# Designing a minibinder against a GrpB family protein

## The target and its site

The target is a GrpB family protein, and the sequence used here may cover just one domain of it.

Target sequence: MTREVRVVPYDNNWPNLFQQEVTRISNVLWREIVSVHHIGSTSIPGMSAKPIIDILLEVKDISEIDNYNNEMIALGYEPRGELGIPGRRYFSREELKDVRTHHVHTYQTDNIELERHLAFRDYMITHPDDVQVYSELKMVLARRFQWYIDGYISGKHLYMERMEKVAIEWYRSRDSYVNS

The starting binder is a 68-residue miniprotein: MTDEEEEEEFLRAFIRVVRRLLEIVRRDPNPEIRRLRAEAILEVMRLALGRNPDSEELRELLRQVAAV

Here is the predicted structure of the unmutated complex.
């Protein structure tokens, strides 16, 4: 049975929800954490999104994260391992059955996936025209695929793949300029 | 709302979004970035429309995107 696709306008409370959850996670993983970031669409002011808080954890040693699975379960997370991305530890949390509320993406320092997530966020934060149009695109796709979440995900993914490349090019150009 | 009315509403909204995407593409000074963005628009149009577009407006829009 296909769940309803729900894309909502940016909610000014999303940063607070991120901070509350970072506190909970940090109390468990503080020994391992190098940095913590709000990522994904809910981290971008003005962005319409499914209301899921995506959290990026940079850690010292990804292999140590498996030792914390029971503690993460106690916080309400399901450990999902790599879930298709080598070197990731992924955790998901639901408040109600089938109502996803949080994703935790955990990578070791220097993993290239860190750049992908941060470049996209930082690019969109500084390019409000892209935010507005991407938000409109997501709403149109959500309406088109209201009762078929795989269709919505596929349409959004095709656009995001190219936009991540745009963002990485921009991000690396900034990095080079800043360092010079 | 009939199936025809729903499809018409979708097409109107989608065309509006694609036109705004194309505006952003045209403003980027980097030709490689313009091409990458145009490719993204083409892929979304193919998926979202489901069939070859019958609308003269959509066909014109496809030509404009492809010309980038």
């Amino acid at each position: 049975m296909t769940r309803e696709v729900r894309v909502v306008p940016y909610d000014n409370n999303w940063p607070n929800l991120f901070q509350q959850e970072v506190t909970r996670i940090s109390n468990v993983l503080w020994r391992e954490i190098v940095s913590v970031h709000h990522i994904g669409s809910t981290s971008i002011p003005g962005m319409s999104a499914k209301p899921i808080i995506d959290i990026l954890l940079e850690v010292k040693d990804i292999s140590e994260i498996d030792n914390y699975n029971n503690e993460m379960i106690a916080l309400g997370y399901e450990p999902r391992g790599e879930l298709g991305i080598p070197g990731r530890r992924y955790f998901s949390r639901e408040e109600l059955k089938d109502v996803r509320t949080h994703h935790v993406h955990t990578y070791q320092t220097d993993n290239i996936e860190l750049e992908r997530h941060l470049a996209f966020r930082d690019y969109m934060i500084t390019h409000p025209d892209d935010v507005q149009v991407y938000s409109e695109l997501k709403m149109v796709l959500a309406r088109r695929f209201q009762w078929y979440i795989d269709g919505y995900i596929s349409g959004k993914h095709l656009y995001m793949e190219r936009m991540e490349k745009v963002a990485i090019e921009w991000y690396r150009s900034r990095d080079s300029y800043v360092n010079s | 709302m009939t199936d025809e009315e729903e499809e018409e509403e979708f097409l109107r909204a989608f065309i509006r979004v694609v036109r705004r995407l194309l505006e952003i593409v045209r403003r980027d000074p980097n030709p490689e970035i313009r091409r990458l963005r145009a490719e993204a628009i083409l892929e979304v149009m193919r998926l979202a429309l489901g069939r070859n577009p019958d609308s003269e407006e959509l066909r014109e829009l496809l030509r404009q995107v492809a010309a980038v």

The site is a helical surface in the C-terminal part of the target. It mixes nonpolar and aromatic side chains, such as V133, L137, V140, Y159 and V166, with acidic D129, D130 and E136 and basic R144 and R162. The binder lays two helices across it. Helix 1 follows the target from R144 to D129, while helix 2 runs back from E169 toward G155.

All structures and effects on binding described here come from computational prediction, and none from laboratory measurement. Each design is made from, and compared with, the parent, meaning the best design up to that point. Mutations always refer to binder residues.

## Design 1: A40S

A40S is predicted to be neutral. In helix 2, A40 lies against the target's Y159 and R162. Serine keeps the contact with R162 but gives up Y159, and its hydroxyl finds no hydrogen-bond partner on the target. The two side chains are similar in size, which probably explains the tolerance. The starting design remains the parent.

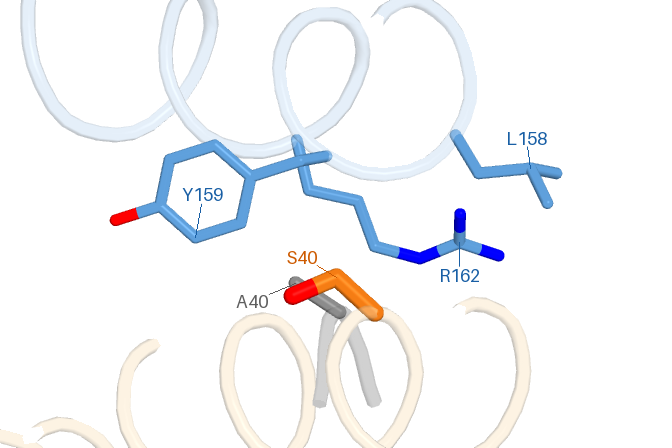
A40S beside target residues L158, Y159 and R162, with the old side chain in gray, the new one in orange and the target's residues in blue. Here and below, any dashes link polar atoms that lie close in one sampled model; the description keeps to bonds found in a majority of the models.

## Design 2: R37M + L49M

This pair scores far below the parent and is dropped. R37, in helix 2, forms a hydrogen bond with the target's Y123 and a salt bridge with D130. Methionine is long and flexible but cannot replace either interaction, and it settles against the target's V166 instead. Position 49 makes no lasting contact with the target as leucine or methionine. The loss of arginine is therefore the likelier cause, although an effect of L49M on the binder's own fold cannot be excluded.

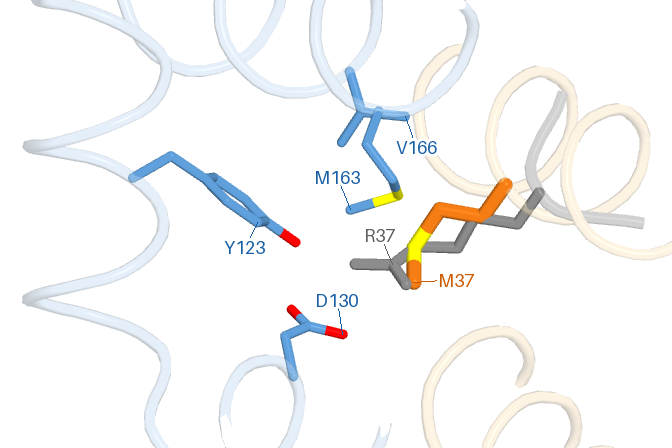
R37M with target residues Y123, D130, M163 and V166.

## Design 3: F10W + A48W

F10W + A48W is expected to reduce affinity sharply. F10, in helix 1, covers the target's V140 and R144, whereas W10 shifts to R143 and R144. In helix 2, the backbone hydrogen bond from A48 to R144 disappears, and W48 reaches V140 and L141. At the far end of the interface, the binder's I33 loses touch with E169. Two bulky rings in one region may displace the helices, but their effects cannot be separated. Neither is kept.

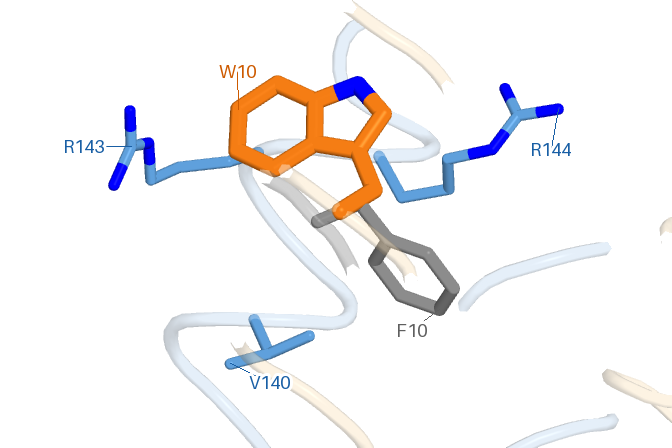
F10W with target residues V140, R143 and R144.

## Design 4: L47R

L47R ranks level with the parent, which stays in place. L47, in helix 2, rests on the target's G155 and L158. Arginine trades this nonpolar contact for a hydrogen bond to S154, while the salt bridge between the binder's E43 and the target's R162 lapses. Gains and losses appear to cancel, suggesting that a long polar side chain has room here.

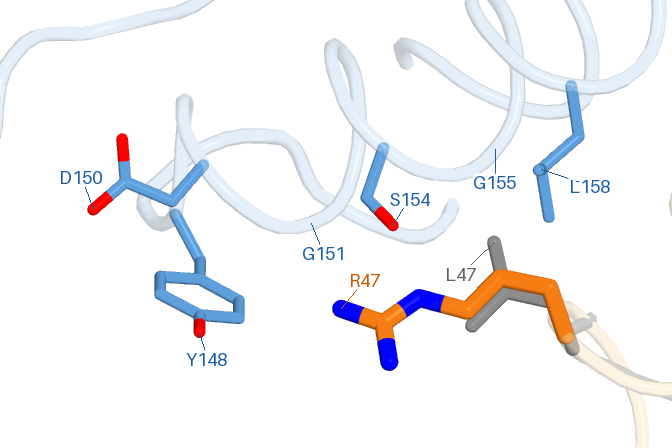
L47R with target residues Y148, D150, G151, S154, G155 and L158.

## Design 5: V44L

V44L is predicted to strengthen binding. V44, in helix 2, touches only Y159 on the target. Leucine, one carbon larger, keeps that contact and extends to L137, plausibly filling space between the two target helices. It also generally suits a helix better than β-branched valine does. Elsewhere, the binder's F10 gains contact with L141, E32 with E169 and I33 with W170, while I24 loses V133. This design becomes the parent.

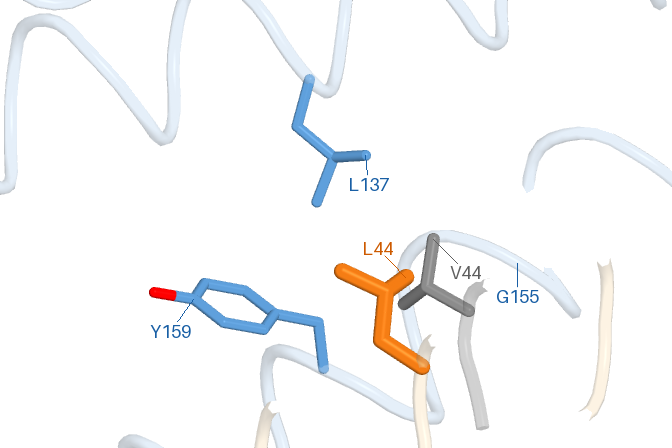
V44L with target residues L137, G155 and Y159.

## Design 6: F10Y

The F10Y design ranks lower than the parent and is set aside. F10 now contacts the target's V140, L141 and R144; tyrosine retains V140 and R144 but loses L141. The binder's D3 and E6 also lose their salt bridges to R144. Since the only chemical difference is a hydroxyl group, a reasonable inference is that this largely nonpolar spot accommodates a plain ring better than a longer one with a polar tip.

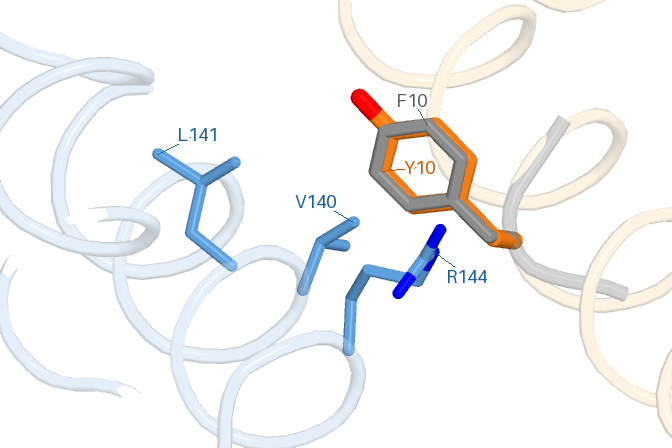
F10Y with target residues V140, L141 and R144.

## Design 7: E7R + R51D

Together, these charge reversals are predicted to be deleterious. Both sit beside the target's R144. In the parent, E7 of helix 1 forms a salt bridge with it, while R51 of helix 2 brings a positive charge nearby and leans on F145. The mutations swap the roles: D51 makes the salt bridge, and R7 faces a charge of its own sign. The contact from position 51 to F145 goes, as does the bridge from the binder's E6 to R144. An acid on helix 2 apparently does not compensate for these losses, and the parent is retained.

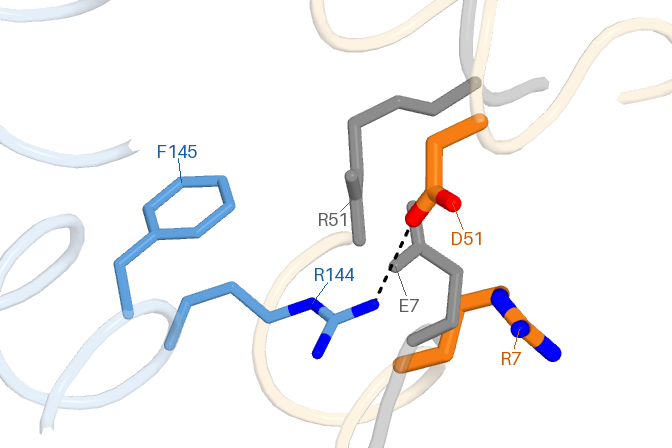
R51D and E7R with target residues R144 and F145.

## Design 8: I24L + E43K

I24L + E43K scores above the parent. In helix 1, I24 touches only the target's D129, whereas leucine, with its branch farther from the backbone, also reaches D130 and V133. In helix 2, E43 forms a salt bridge with R162. Lysine pairs with the neighboring E161 instead and still lies along L158 and R162, despite sharing the charge of the latter. The binder's E39 also comes against R162, and R37 against M163, though the contacts with L141, W170 and E169 added in design 5 fade. Either mutation could account for the gain, and both pass into the new parent.

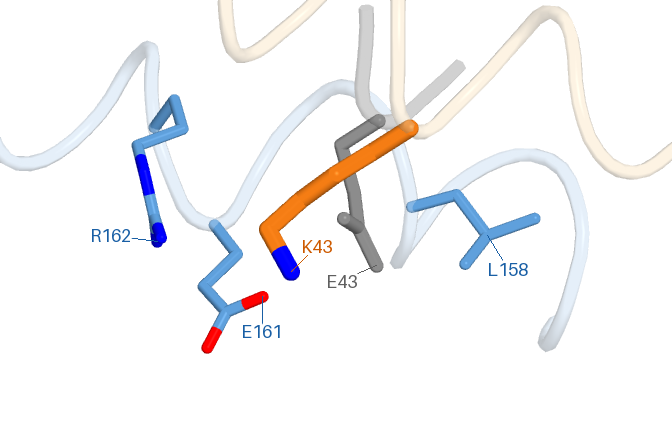
E43K with target residues L158, E161 and R162.

## Design 9: V17E + L24E

This combination is predicted to weaken binding severely. In the parent, V17 meets the target's E136 and L137, and L24 meets D129, D130 and V133. The variant cannot be placed reliably on the target, so its contacts are unknown. Both mutations put a carboxylate on helix 1 where the target offers acids and nonpolar groups, making repulsion and the cost of burying charge likely explanations. The pair is discarded.

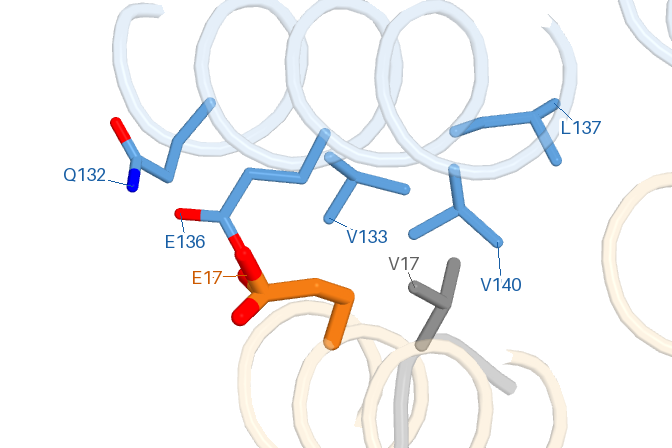
V17E with target residues Q132, V133, E136, L137 and V140.

## Design 10: L36Y

L36Y is expected to leave affinity essentially unchanged. At this helix 2 position, both leucine and tyrosine lie against the target's K165 and V166, so the larger ring fits without finding a new partner. Farther away, the binder's L47 moves from F145 to G155 and L158, and D3 and E6 lose their salt bridges to R144, with no evident net cost. The parent keeps L36.

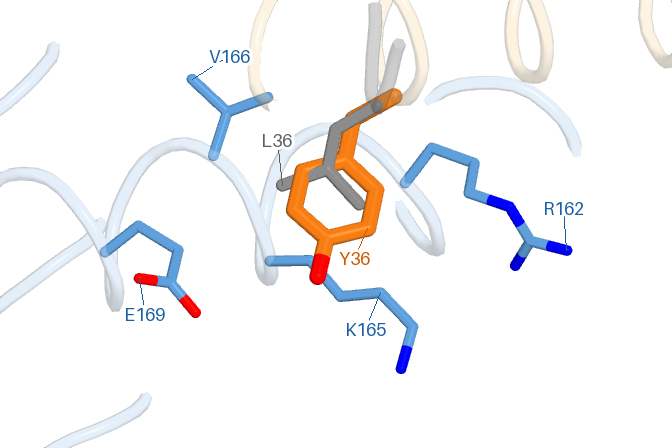
L36Y with target residues R162, K165, V166 and E169.

## Design 11: E6L + R37H

E6L + R37H ranks far lower and is not carried forward. In helix 1, L6 gives up the salt bridge to the target's R144 and only grazes R143. Histidine, shorter than arginine and mostly uncharged, loses Y123, D130 and M163 and merely brushes R162. Nearby, the binder's R27 separates from D129, and I33 from V166 and E169. Because design 10 tolerates losing the E6 bridge, R37H is the stronger suspect.

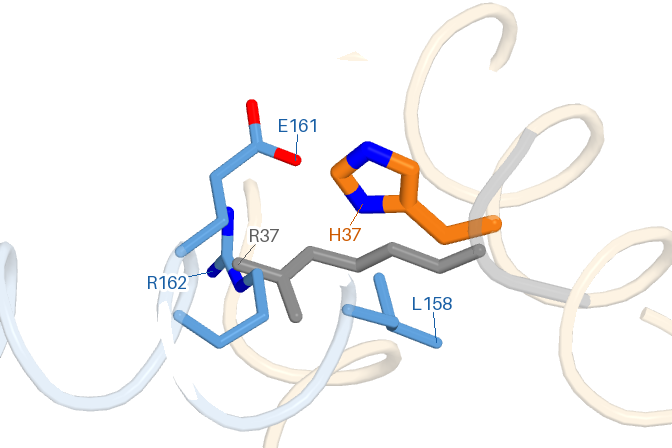
R37H with target residues L158, E161 and R162, with the parent binder superimposed on the new pose.

## Design 12: E7A + L47K

These mutations are expected to reduce affinity, so the parent stands. Alanine is too short to reach the target's R144, and E7's salt bridge and close packing both vanish. K47 touches L158 where L47 touched F145. The binder's D3 also loses R144, and R51 loses F145. Position 47 accepted a positive charge in design 4, which points toward E7A as the cause, although lysine is not tested alone.

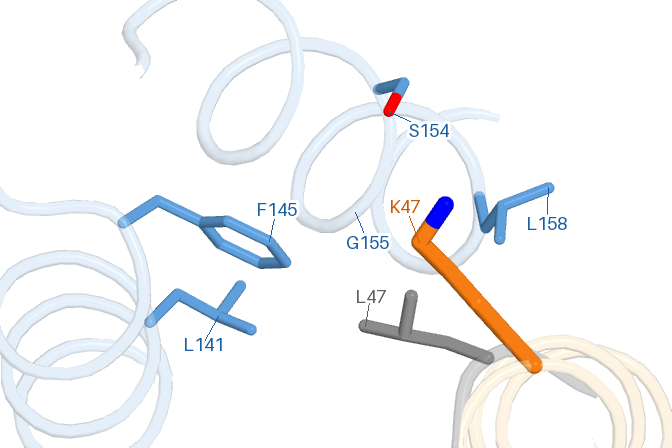
L47K with target residues L141, F145, S154, G155 and L158.

## Design 13: F10A + R37H

F10A + R37H is predicted to be strongly deleterious, and the binder takes up no dependable position on the target. Alanine removes the ring that covers the target's V140 and R144, while histidine replaces the arginine that reaches Y123, D130 and M163. These patches lie at opposite ends of the site, so the binder may lose its hold at both. The share due to each mutation is unknown, and both are dropped.

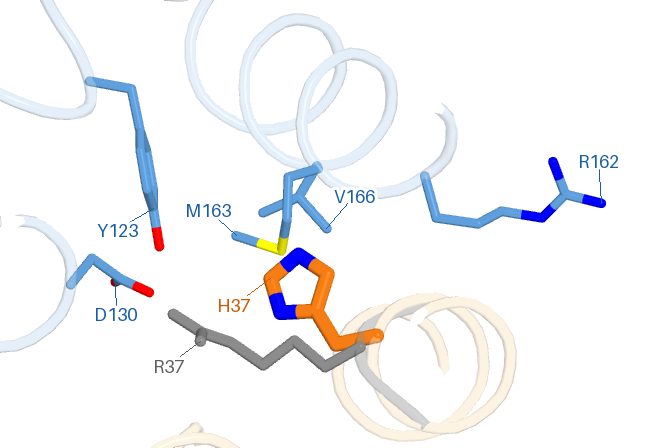
R37H with target residues Y123, D130, R162, M163 and V166, with the variant superimposed on the parent's pose.

## Design 14: E7Y + R16F

The design with these aromatic substitutions in helix 1 scores well below the parent. E7 pairs with the target's R144, and R16 with E136. Y7 makes no persistent contact, and F16 only skims E136. The binder's D3 and E6 lose their bridges to R144 as well. Uncharged rings seem to be poor substitutes opposite these charged residues, though the damage cannot be assigned to either mutation. The parent is unchanged.

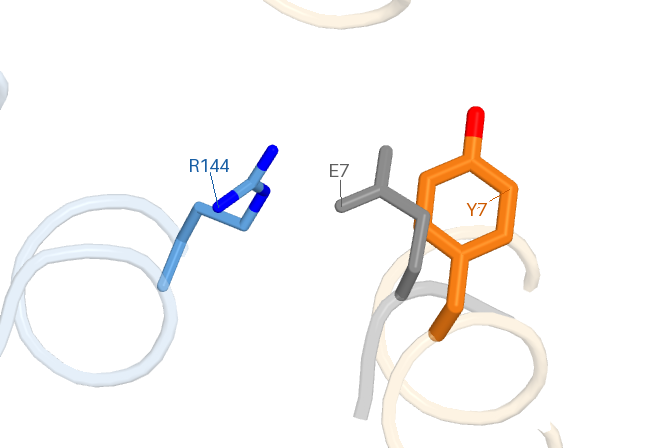
E7Y with target residue R144.

## Design 15: D3E + E9R

D3E + E9R is expected to enhance affinity. Near the start of helix 1, D3 forms a salt bridge with the target's R144, and E9 with R143. Both bridges disappear: E3 has no regular partner, and R9 lies against R143 despite their matching charges. The binder's E6 also releases R144, L47 shifts from F145 to G155 and L158, and R51 leaves F145.

The contacts do not explain the gain. Arginines can stack against each other, and R9 may ease repulsion within this very acidic stretch of the binder, but both ideas are conjecture. The two mutations enter the parent together.

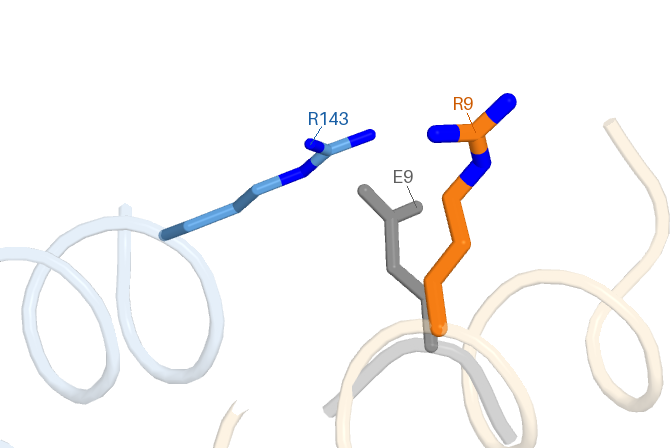
E9R with target residue R143.

## Design 16: I33K

I33K is predicted to weaken binding drastically and is rejected. I33, early in helix 2, sits against the target's V166 and E169. Lysine might seem a natural partner for E169, yet no trustworthy arrangement of the complex emerges. Because this is a single mutation, the effect belongs to position 33. The likely reason is that covering V166 calls for a compact nonpolar side chain, which a flexible, charged one cannot imitate.

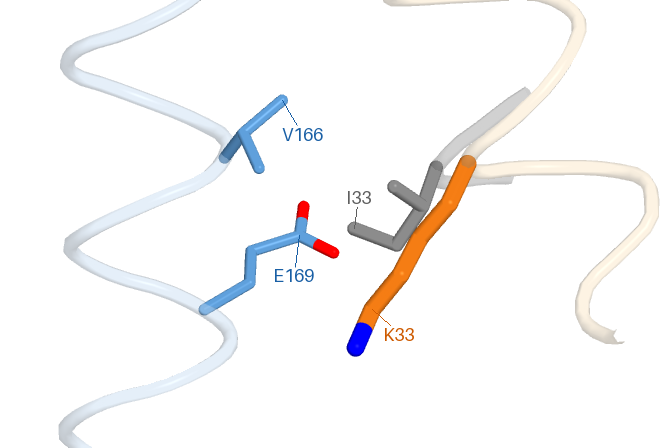
I33K with target residues V166 and E169, with the variant superimposed on the parent's pose.

## Design 17: L21M

L21M is predicted to be neutral. L21, in helix 1, contacts the target's V133 and Y159. Methionine preserves both and also reaches L137, but the added contact brings no advantage, perhaps because a more flexible side chain costs more to hold still. The parent keeps leucine.

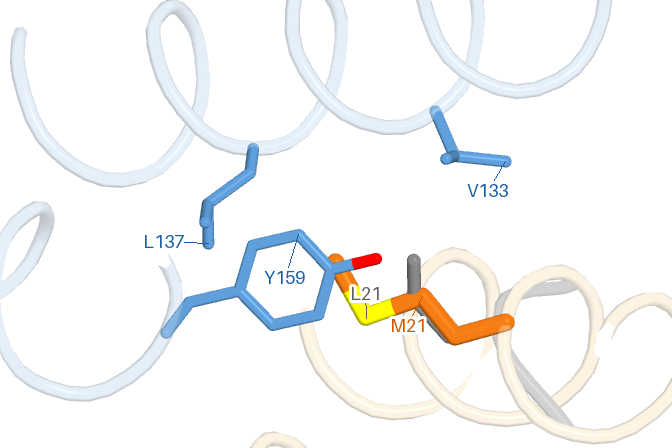
L21M with target residues V133, L137 and Y159.

## The final design

The best design overall is design 15, which carries D3E + E9R + I24L + E43K + V44L. It ranks far higher than the starting design, and its interface is predicted with confidence.

Final sequence: MTEEEEEERFLRAFIRVVRRLLELVRRDPNPEIRRLRAEAILKLMRLALGRNPDSEELRELLRQVAAV

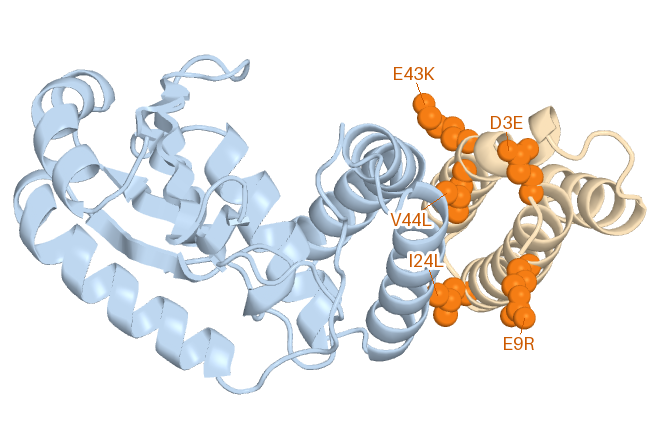
The whole final complex, with the target in pale blue, the binder in pale orange and the side chains that differ from the start as orange spheres.

## What this target wants from a binder

The predictions favor a nonpolar strip along both binder helices. In helix 1, F10 covers the target's V140, V17 meets L137, L21 meets V133 and Y159, and L24 meets V133. In helix 2, I33 covers V166, and L44 spans L137 and Y159. Single mutations support phenylalanine over tyrosine at 10, isoleucine over lysine at 33 and leucine over valine at 44.

Around this strip, the predictions favor specific charged partners: R37 for the target's Y123 and D130, and E7 for R144. Every design replacing either ranks lower, though always alongside a second mutation. The binder's R20, R27, E39 and K43 pair with E136, D129, R162 and E161, respectively. The salt bridges from positions 3, 6 and 9 appear dispensable, and positions 21, 36, 40 and 47 each accept the substitution tested singly there.

The predictions argue against lysine at 33, acids at 17 and 24 together, paired tryptophans at 10 and 48, and removing the charges that face D130 and R144. They favor modest changes that improve the nonpolar fit while keeping R37 and E7 in place.